# Nanobody substitutions at the surface of a phosphopantetheine-binding protein

The target was a phosphopantetheine-binding protein from Actinomycetes, possibly a single domain of a larger chain. Its site combined helices and adjoining loops, with hydrophobic side chains beside polar and acidic ones. All structures and binding outcomes described here came from computation, not experiment.

Target sequence: MTNTEAALTQAHTRVVGTLSEMIRRDVGALSADKRIVDDLGLDSTSILELLMKLEDEFGVEFDPDTFEPRHFETIGTLTEYVAGQAEEQD

Starting nanobody (VHH) sequence: EVQLVESGGGVVQPGGSLRLSCAASGFVFMLYMMYWYRQAAGIERELIASITIDGDTAYVDSVKGRFTISRDNSENTMYLQMNSLRAEDTGLYYCAKSKVPGPGDLIPSSSDLYWGQGTLVTVSS

Co-folded model of the target and the binder:
């Protein structure tokens, strides 16, 4: 496992943990391919709440100008965004 | 890049109807407040309708009951259904989005908005 793969795996675990607590679902049901809106049923307000909780978890501040539609498609693409932001601000 | 592309404008007789669309791209549409404005010749743009990230709506009195704002987050598109059109509804109709995500003002400052190019609506006999 490369350093980048290890960082993504750690970020995934933290994103899933944050999601699990927020929506009260088992971490085993929160695989990377789950669609945030269509599979998990999150609405706009819940997604904003999730972003705030992820900021606290990773100790970063997300810039909305960096948001792209793909970042909010699945848990996996959200993880990629969050991991990238944490790396840039570290 | 952020793009807001209005369509559906045209010439219609008084009492007629038009449906405007605003196709959005380059941002996460569902997270932003959206608005319709209009501008008649020689007048400042005026807010006519607002829609929140949760789909709640607000209208100015002059269009209430005649116009309906809506959004389809899965299609990244906002709509304005205009019924019972009057000559005073003639003008350029602009789609606008808030610059920041989240719940925002129903009556925003124009400096807090990103604007589309406008679509012309002409109501005449």

Residues are numbered sequentially along each chain, not by an antibody scheme. In the starting model, the binder's first binding loop, CDR1, supplied most of the interface. Its V28 rested on target F67, E68 and F72, and its L31 lay against target S44, I47, L48 and F72. Binder M30 met target V37, S44 and I47 and made a backbone hydrogen bond to S44. In CDR2, I53 touched target S44, while D54 hydrogen-bonded to target T45 near the like charge of target D43. In CDR3, P101 contacted target P64.

Every substitution was in the binder. Each mutant was built from, and compared with, the best design so far, called the incumbent.

## CDR1 and the flanking contacts

The mutant M30N with I53L was expected to be a much weaker binder than the starting design. No reliable pose emerged, so its contacts were unknown. Asparagine is shorter and more polar than methionine and may have suited target V37 and I47 poorly, but its effect could not be separated from the altered branching at binder position 53.

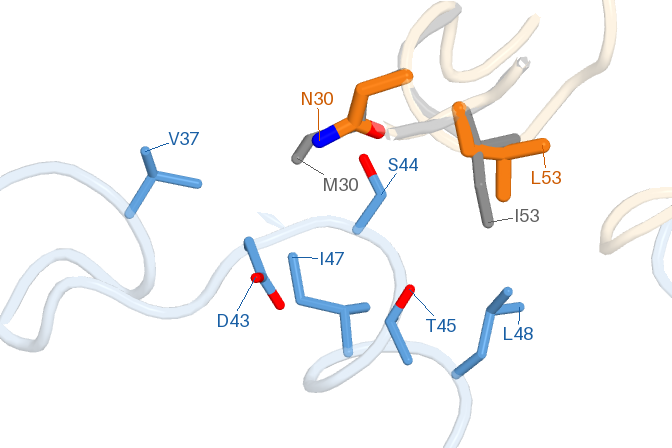
M30N and I53L overlaid on the earlier pose, with old side chains in gray, new ones in orange, and target residues including V37, S44 and I47 in blue. In every panel, a dashed line is a polar contact in that particular model; only those that persist from model to model count as bonds in the text.

V28R with I53S was strongly disfavored by the calculation. The nanobody could not be placed with confidence. A long, charged side chain had replaced the valine beside target F67 and F72, and serine had removed hydrophobic bulk beside target S44. Any attraction between arginine and target E68 apparently did not compensate.

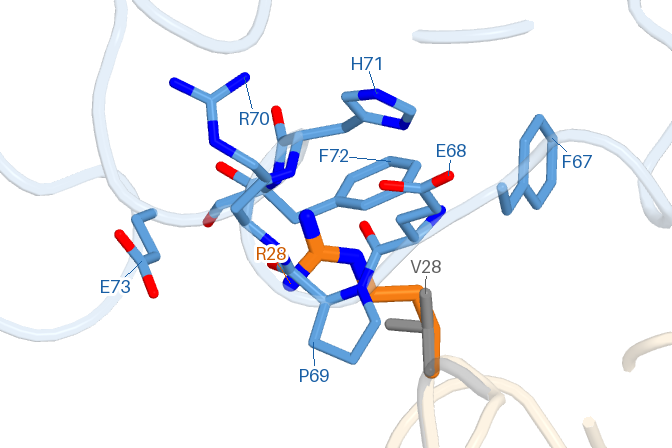
V28R overlaid on the earlier pose near target F67, E68 and F72.

Combining M30K and P101I was predicted to destabilize the complex severely. The binding geometry was uncertain. Lysine resembles methionine in reach, but its charge could be costly against target V37 and I47. The simultaneous loss of the rigid proline facing target P64 may also have contributed.

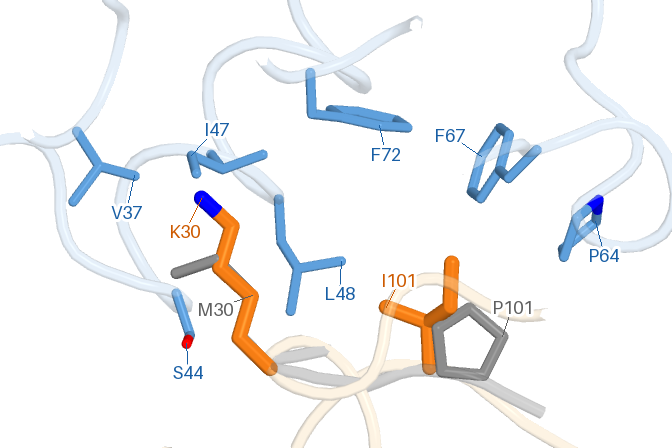
M30K and P101I overlaid on the earlier pose near target V37, I47 and P64.

F27Y with M30L scored about level with the incumbent, which was retained. Tyrosine at CDR1 position 27 grazed target P69, as phenylalanine had. Binder L30 kept the backbone hydrogen bond and packing at target S44 but lost the contacts with target V37 and I47. That extra reach of methionine therefore appeared dispensable in this mutant.

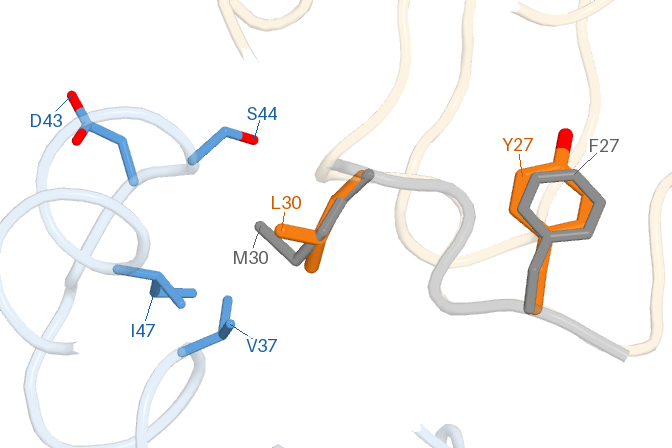
M30L and F27Y with target V37, D43, S44 and I47.

The mutant carrying V28I and I53Q was far inferior by the score. It yielded no dependable structure of the complex. Isoleucine might have crowded target F67 and F72, or glutamine might have been too polar and flexible to replace binder I53 against target S44.

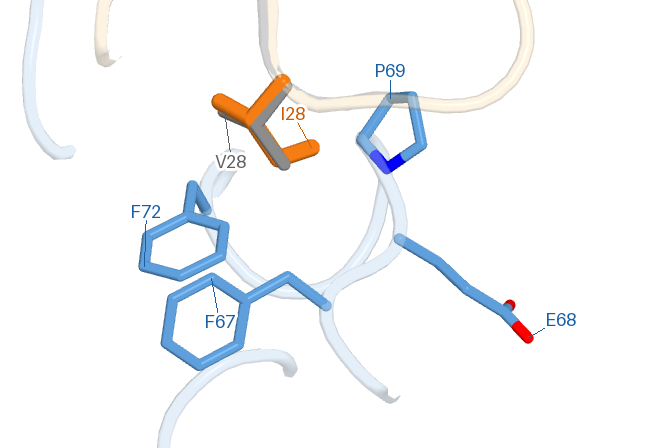
V28I overlaid on the earlier pose near target F67, E68, P69 and F72.

F27I with Y32F left the score essentially unchanged and was not adopted. Binder I27 still brushed target P69, while binder F32 lost the tyrosine's marginal contacts with target P64 and F67. Neither an aromatic ring at position 27 nor the hydroxyl at position 32 seemed essential to CDR1.

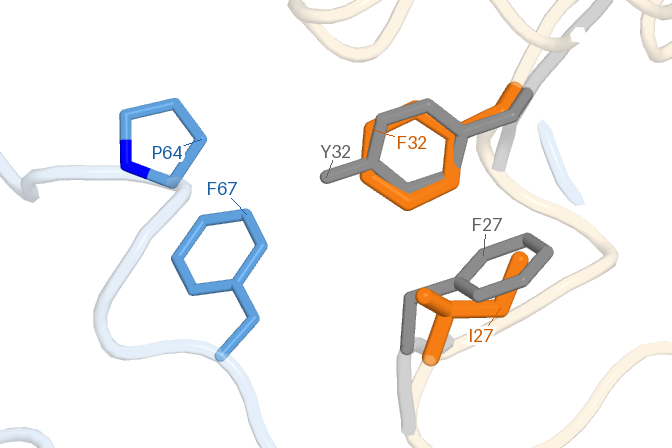
F27I and Y32F with target P64 and F67.

With M30I and P101M, the nanobody was expected to be a far weaker binder. No trustworthy contacts could be assigned. Leucine had been tolerated at binder position 30, so isoleucine's branching next to the backbone may have disturbed the fit at target S44. Methionine opposite target P64 remained an alternative cause.

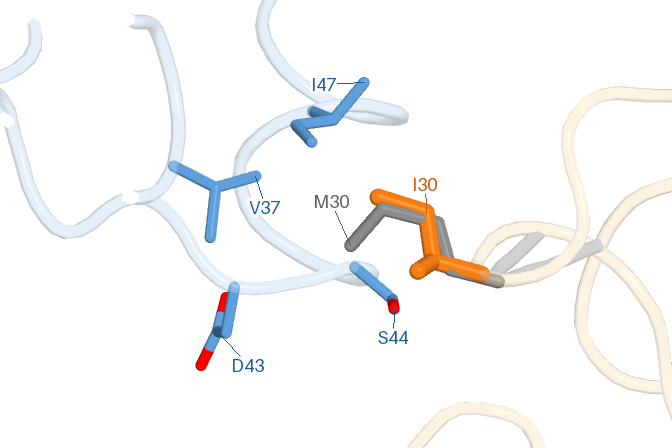
M30I with target V37, D43, S44 and I47.

## Around target S44, T45 and L48

D54E with P101L was predicted to stabilize the complex, and this mutant became the incumbent. Binder E54 preserved the hydrogen bond to target T45 without aspartate's close approach to target D43. In CDR3, L101 kept proline's contact with target P64 and extended to target L48 and F67. The longer acid plausibly eased charge repulsion, while leucine covered more hydrophobic surface. Because the substitutions arrived together, neither could be credited alone.

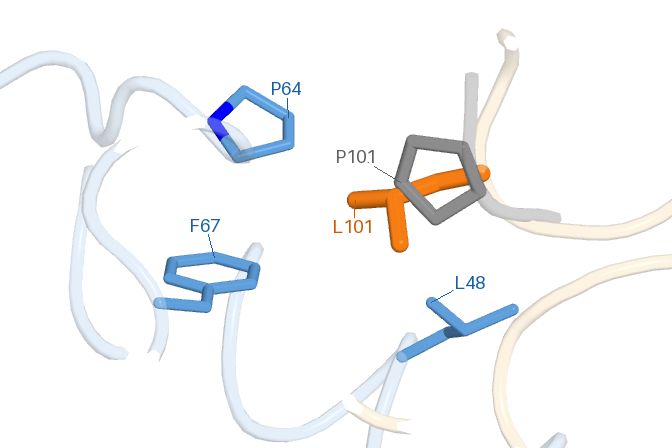
P101L with target L48, P64 and F67.

I53V with I107R was inferior by the score to this new incumbent. Binder I53 had by then been touching both target S44 and L48, whereas the smaller valine reached only S44. The hydrogen bond from binder E54 to target T45 also disappeared. CDR3 position 107 had no persistent target contact before or after, which suggested, without proving, that the loss arose in CDR2.

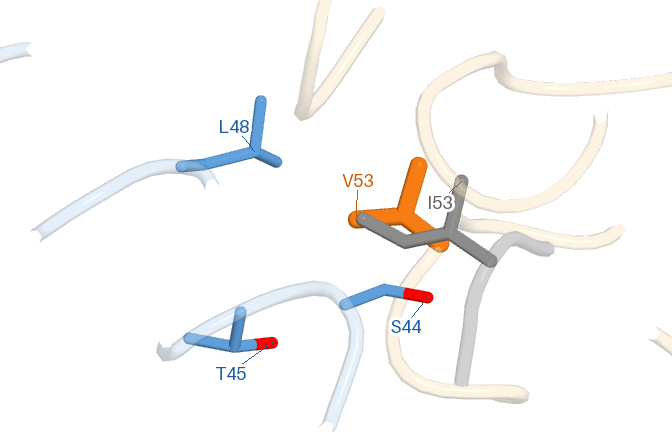
I53V with target S44, T45 and L48.

The calculation strongly disfavored F27W with L31I. The resulting pose was unreliable. Binder L31 had nestled among target S44, I47, L48 and F72, and an isomer with different branching may have fitted that surface badly. The bulky tryptophan near target P69 could also have interfered.

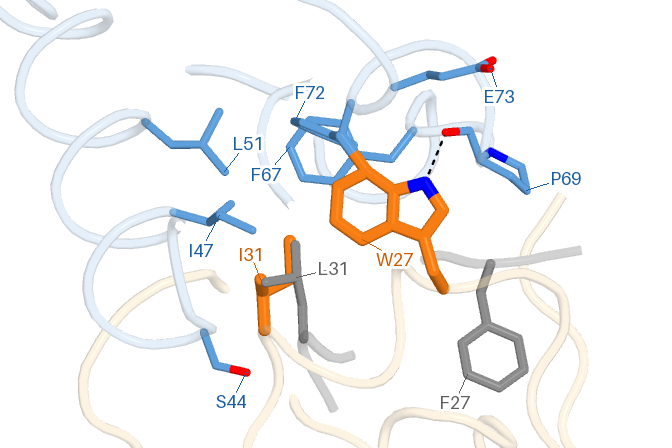
L31I and F27W with target S44, I47, P69 and F72.

M30G with A58K was predicted to destabilize the complex greatly. The model gave no secure placement. Glycine removed the side chain that had met target V37 and I47, and it may have loosened the backbone that bonded to target S44. Binder A58, in CDR2, had made no lasting contact, although an indirect effect of lysine was not excluded.

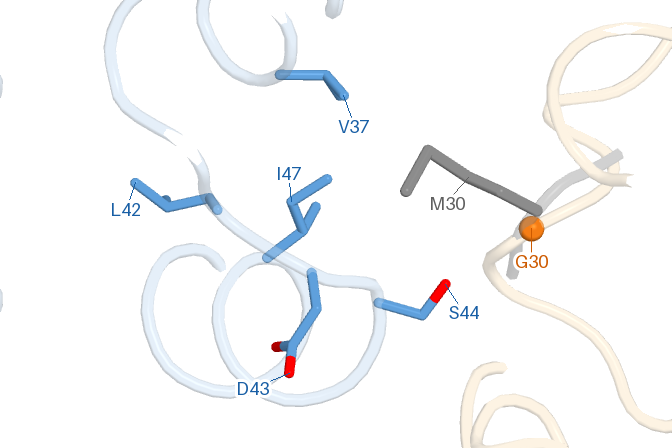
M30G with target V37, S44 and I47.

The mutant F27A with E54D was far inferior by the score. Its contacts could not be established. Restoring aspartate may have revived the repulsion with target D43, yet the starting design had held a defined pose with that residue. Alanine may therefore have added a cost of its own, perhaps by removing support for CDR1, since binder F27 had only skimmed target P69.

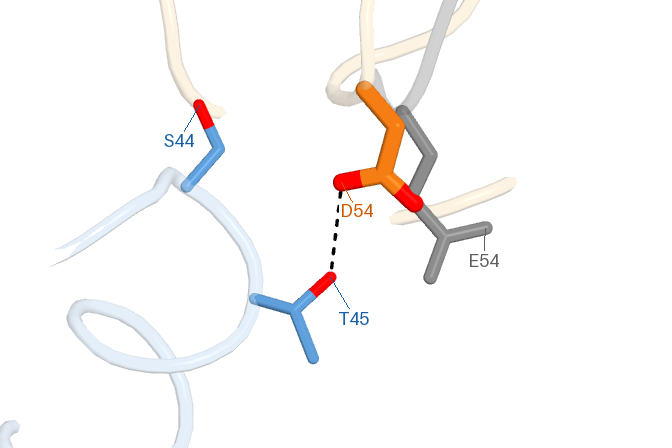
E54D with target S44 and T45.

Pairing L31V with I53F was expected to give a much weaker binder. No convincing pose was obtained. Both original side chains had lain against target S44 and L48, so shrinking one and enlarging the other could have left a gap beside a clash.

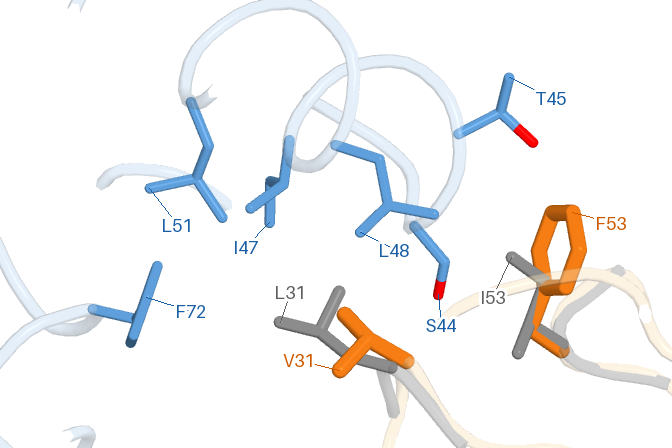
L31V and I53F overlaid on the earlier pose near target S44, I47, L48 and F72.

## The periphery of CDR3 and CDR2

P103Q with S110P was favored by the calculation, and both CDR3 substitutions were carried forward. Binder P103 had grazed target L48, but Q103 made no persistent contact, and position 110 made none in either form. The contacts did not explain the gain. Moving a proline might have changed the loop's preferred shape.

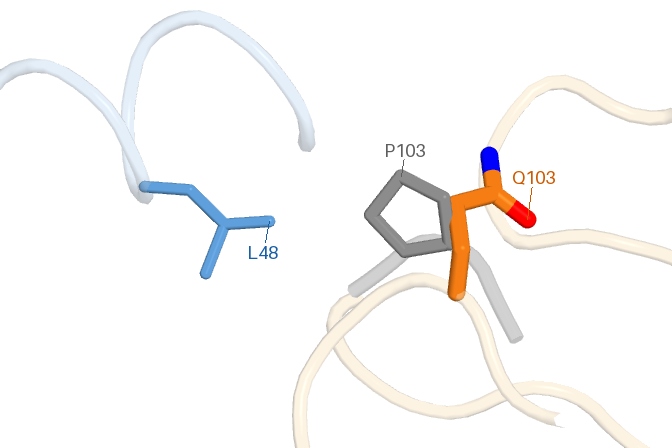
P103Q with target L48.

T52D with G55D was superior by the score and became the incumbent in turn. Neither CDR2 position engaged the target steadily before or after. An effect on the loop holding binder I53 and E54 was conceivable, but no direct interaction accounted for the result.

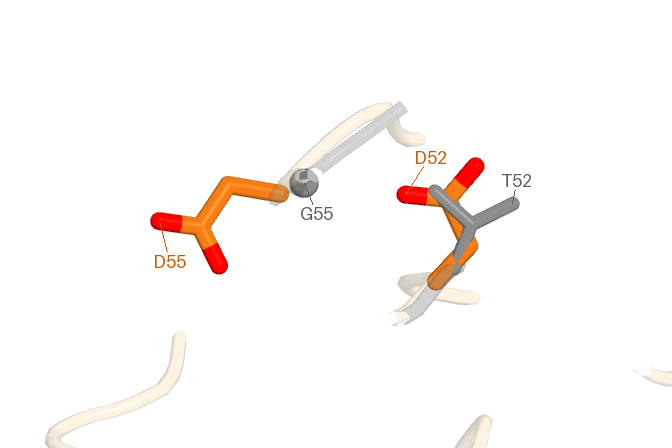
T52D and G55D, with no target residue close enough to be drawn.

## The surface facing target P64 and F72

L31Y with Y32F was predicted to destabilize the complex severely. The nanobody's position became uncertain. Y32F had been tolerated in an earlier background, so suspicion fell mainly on binder Y31, whose large ring and hydroxyl may not have fitted among target I47, L48 and F72.

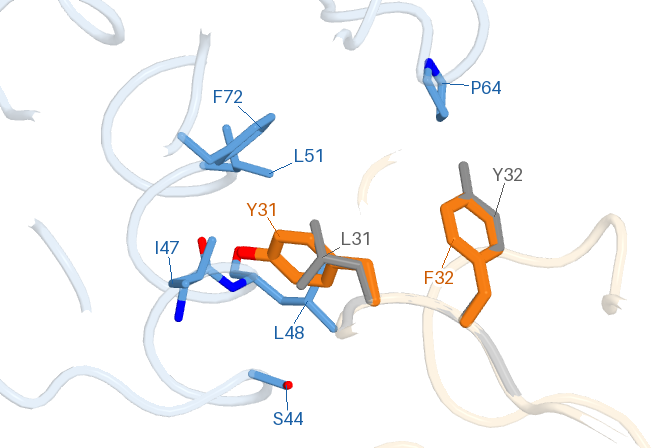
L31Y and Y32F overlaid on the earlier pose near target I47, L48, P64 and F72.

The mutant Y32W with E54A was expected to be a weaker binder. Tryptophan settled against target P64, which tyrosine had only brushed. Binder V28 also gained contacts with target E68 and P69, as did binder I53 with target L48. Alanine, however, lost the hydrogen bond to target T45 and scarcely reached it. The added packing apparently did not offset that loss, though a cost from tryptophan itself remained possible.

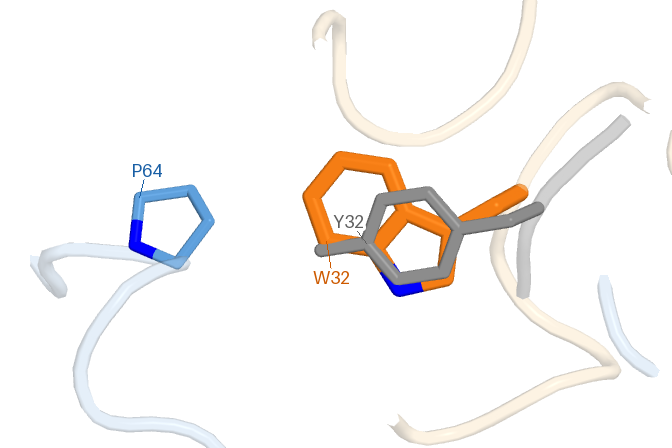
Y32W with target P64.

V28N with M30Y was heavily disfavored by the calculation. No well-defined complex resulted. Asparagine put a polar amide where valine had met target F72, and a rigid tyrosine ring may have been unable to follow methionine's path along target V37, D43, S44 and I47.

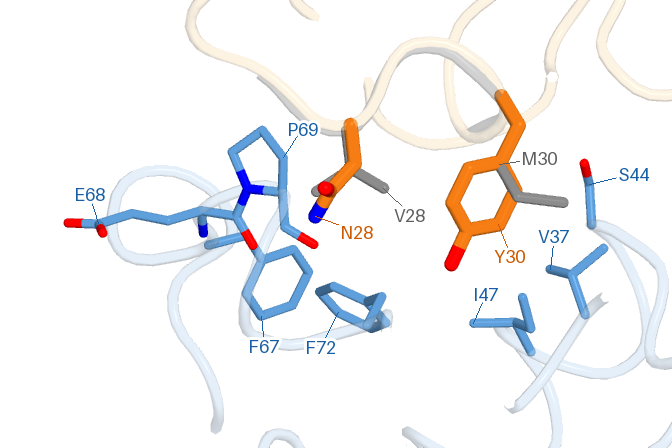
V28N and M30Y overlaid on the earlier pose near target V37, S44, I47 and F72.

Y32F with L101H was far inferior by the score. Its pose was too uncertain to interpret. Given the earlier tolerance of Y32F, the likelier cause was polar histidine replacing the leucine that had spanned target L48, P64 and F67.

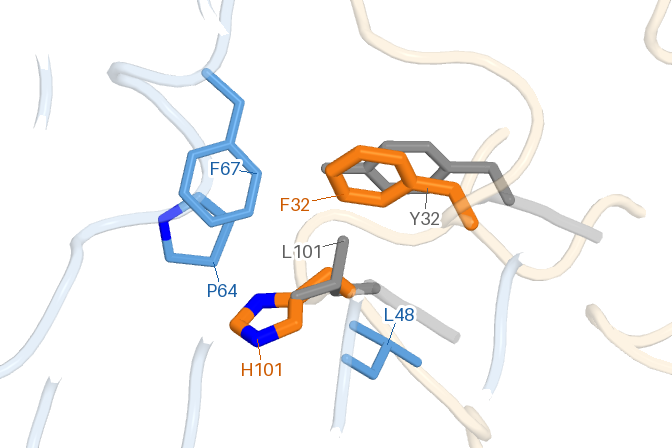
L101H and Y32F with target L48, P64 and F67.

## The whole interface

The best design overall carried T52D, D54E, G55D, P101L, P103Q and S110P. It was expected to be a much stronger binder than the starting nanobody, and its interface was modelled with confidence.

Final sequence: EVQLVESGGGVVQPGGSLRLSCAASGFVFMLYMMYWYRQAAGIERELIASIDIEDDTAYVDSVKGRFTISRDNSENTMYLQMNSLRAEDTGLYYCAKSKVLGQGDLIPSPSDLYWGQGTLVTVSS

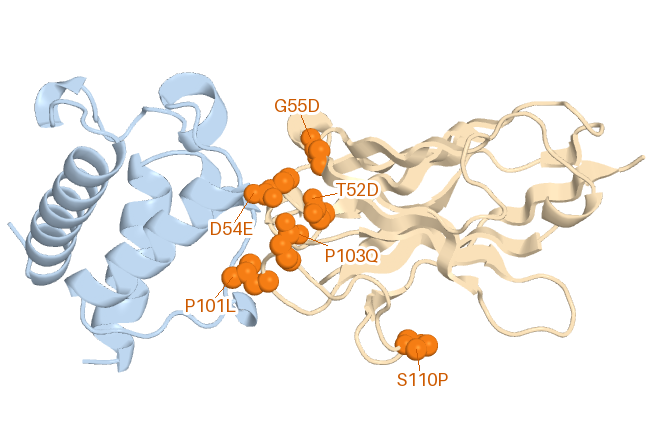
The whole final complex, with the target in pale blue, the binder in pale orange and side chains that differ from the start as orange spheres.

The predictions favored a binder that laid nonaromatic hydrophobic side chains across the target's nonpolar surface. Binder V28 met target F72, binder L31 sat among target S44, I47, L48 and F72, and binder L101 bridged target L48, P64 and F67. Binder position 30 suited methionine, with leucine also tolerated, and both kept the backbone hydrogen bond to target S44. In CDR2, the favored pair was I53 against target S44 and E54 hydrogen-bonded to target T45, clear of target D43. The paired substitutions at binder positions 103 and 110, and at 52 and 55, helped for reasons the contacts did not reveal.

Because every mutant changed two positions, the cautions for individual residues were inferences. The predictions argued against polar or charged replacements at binder positions 28, 30, 53 and 101, aromatic rings at 30, 31 and 53, and giving up the hydrogen bond to target T45. Even modest changes in size or branching at binder positions 28, 31 and 53 appeared only in disfavored mutants, so the calculation seemed to favor a close match in shape as well as hydrophobicity.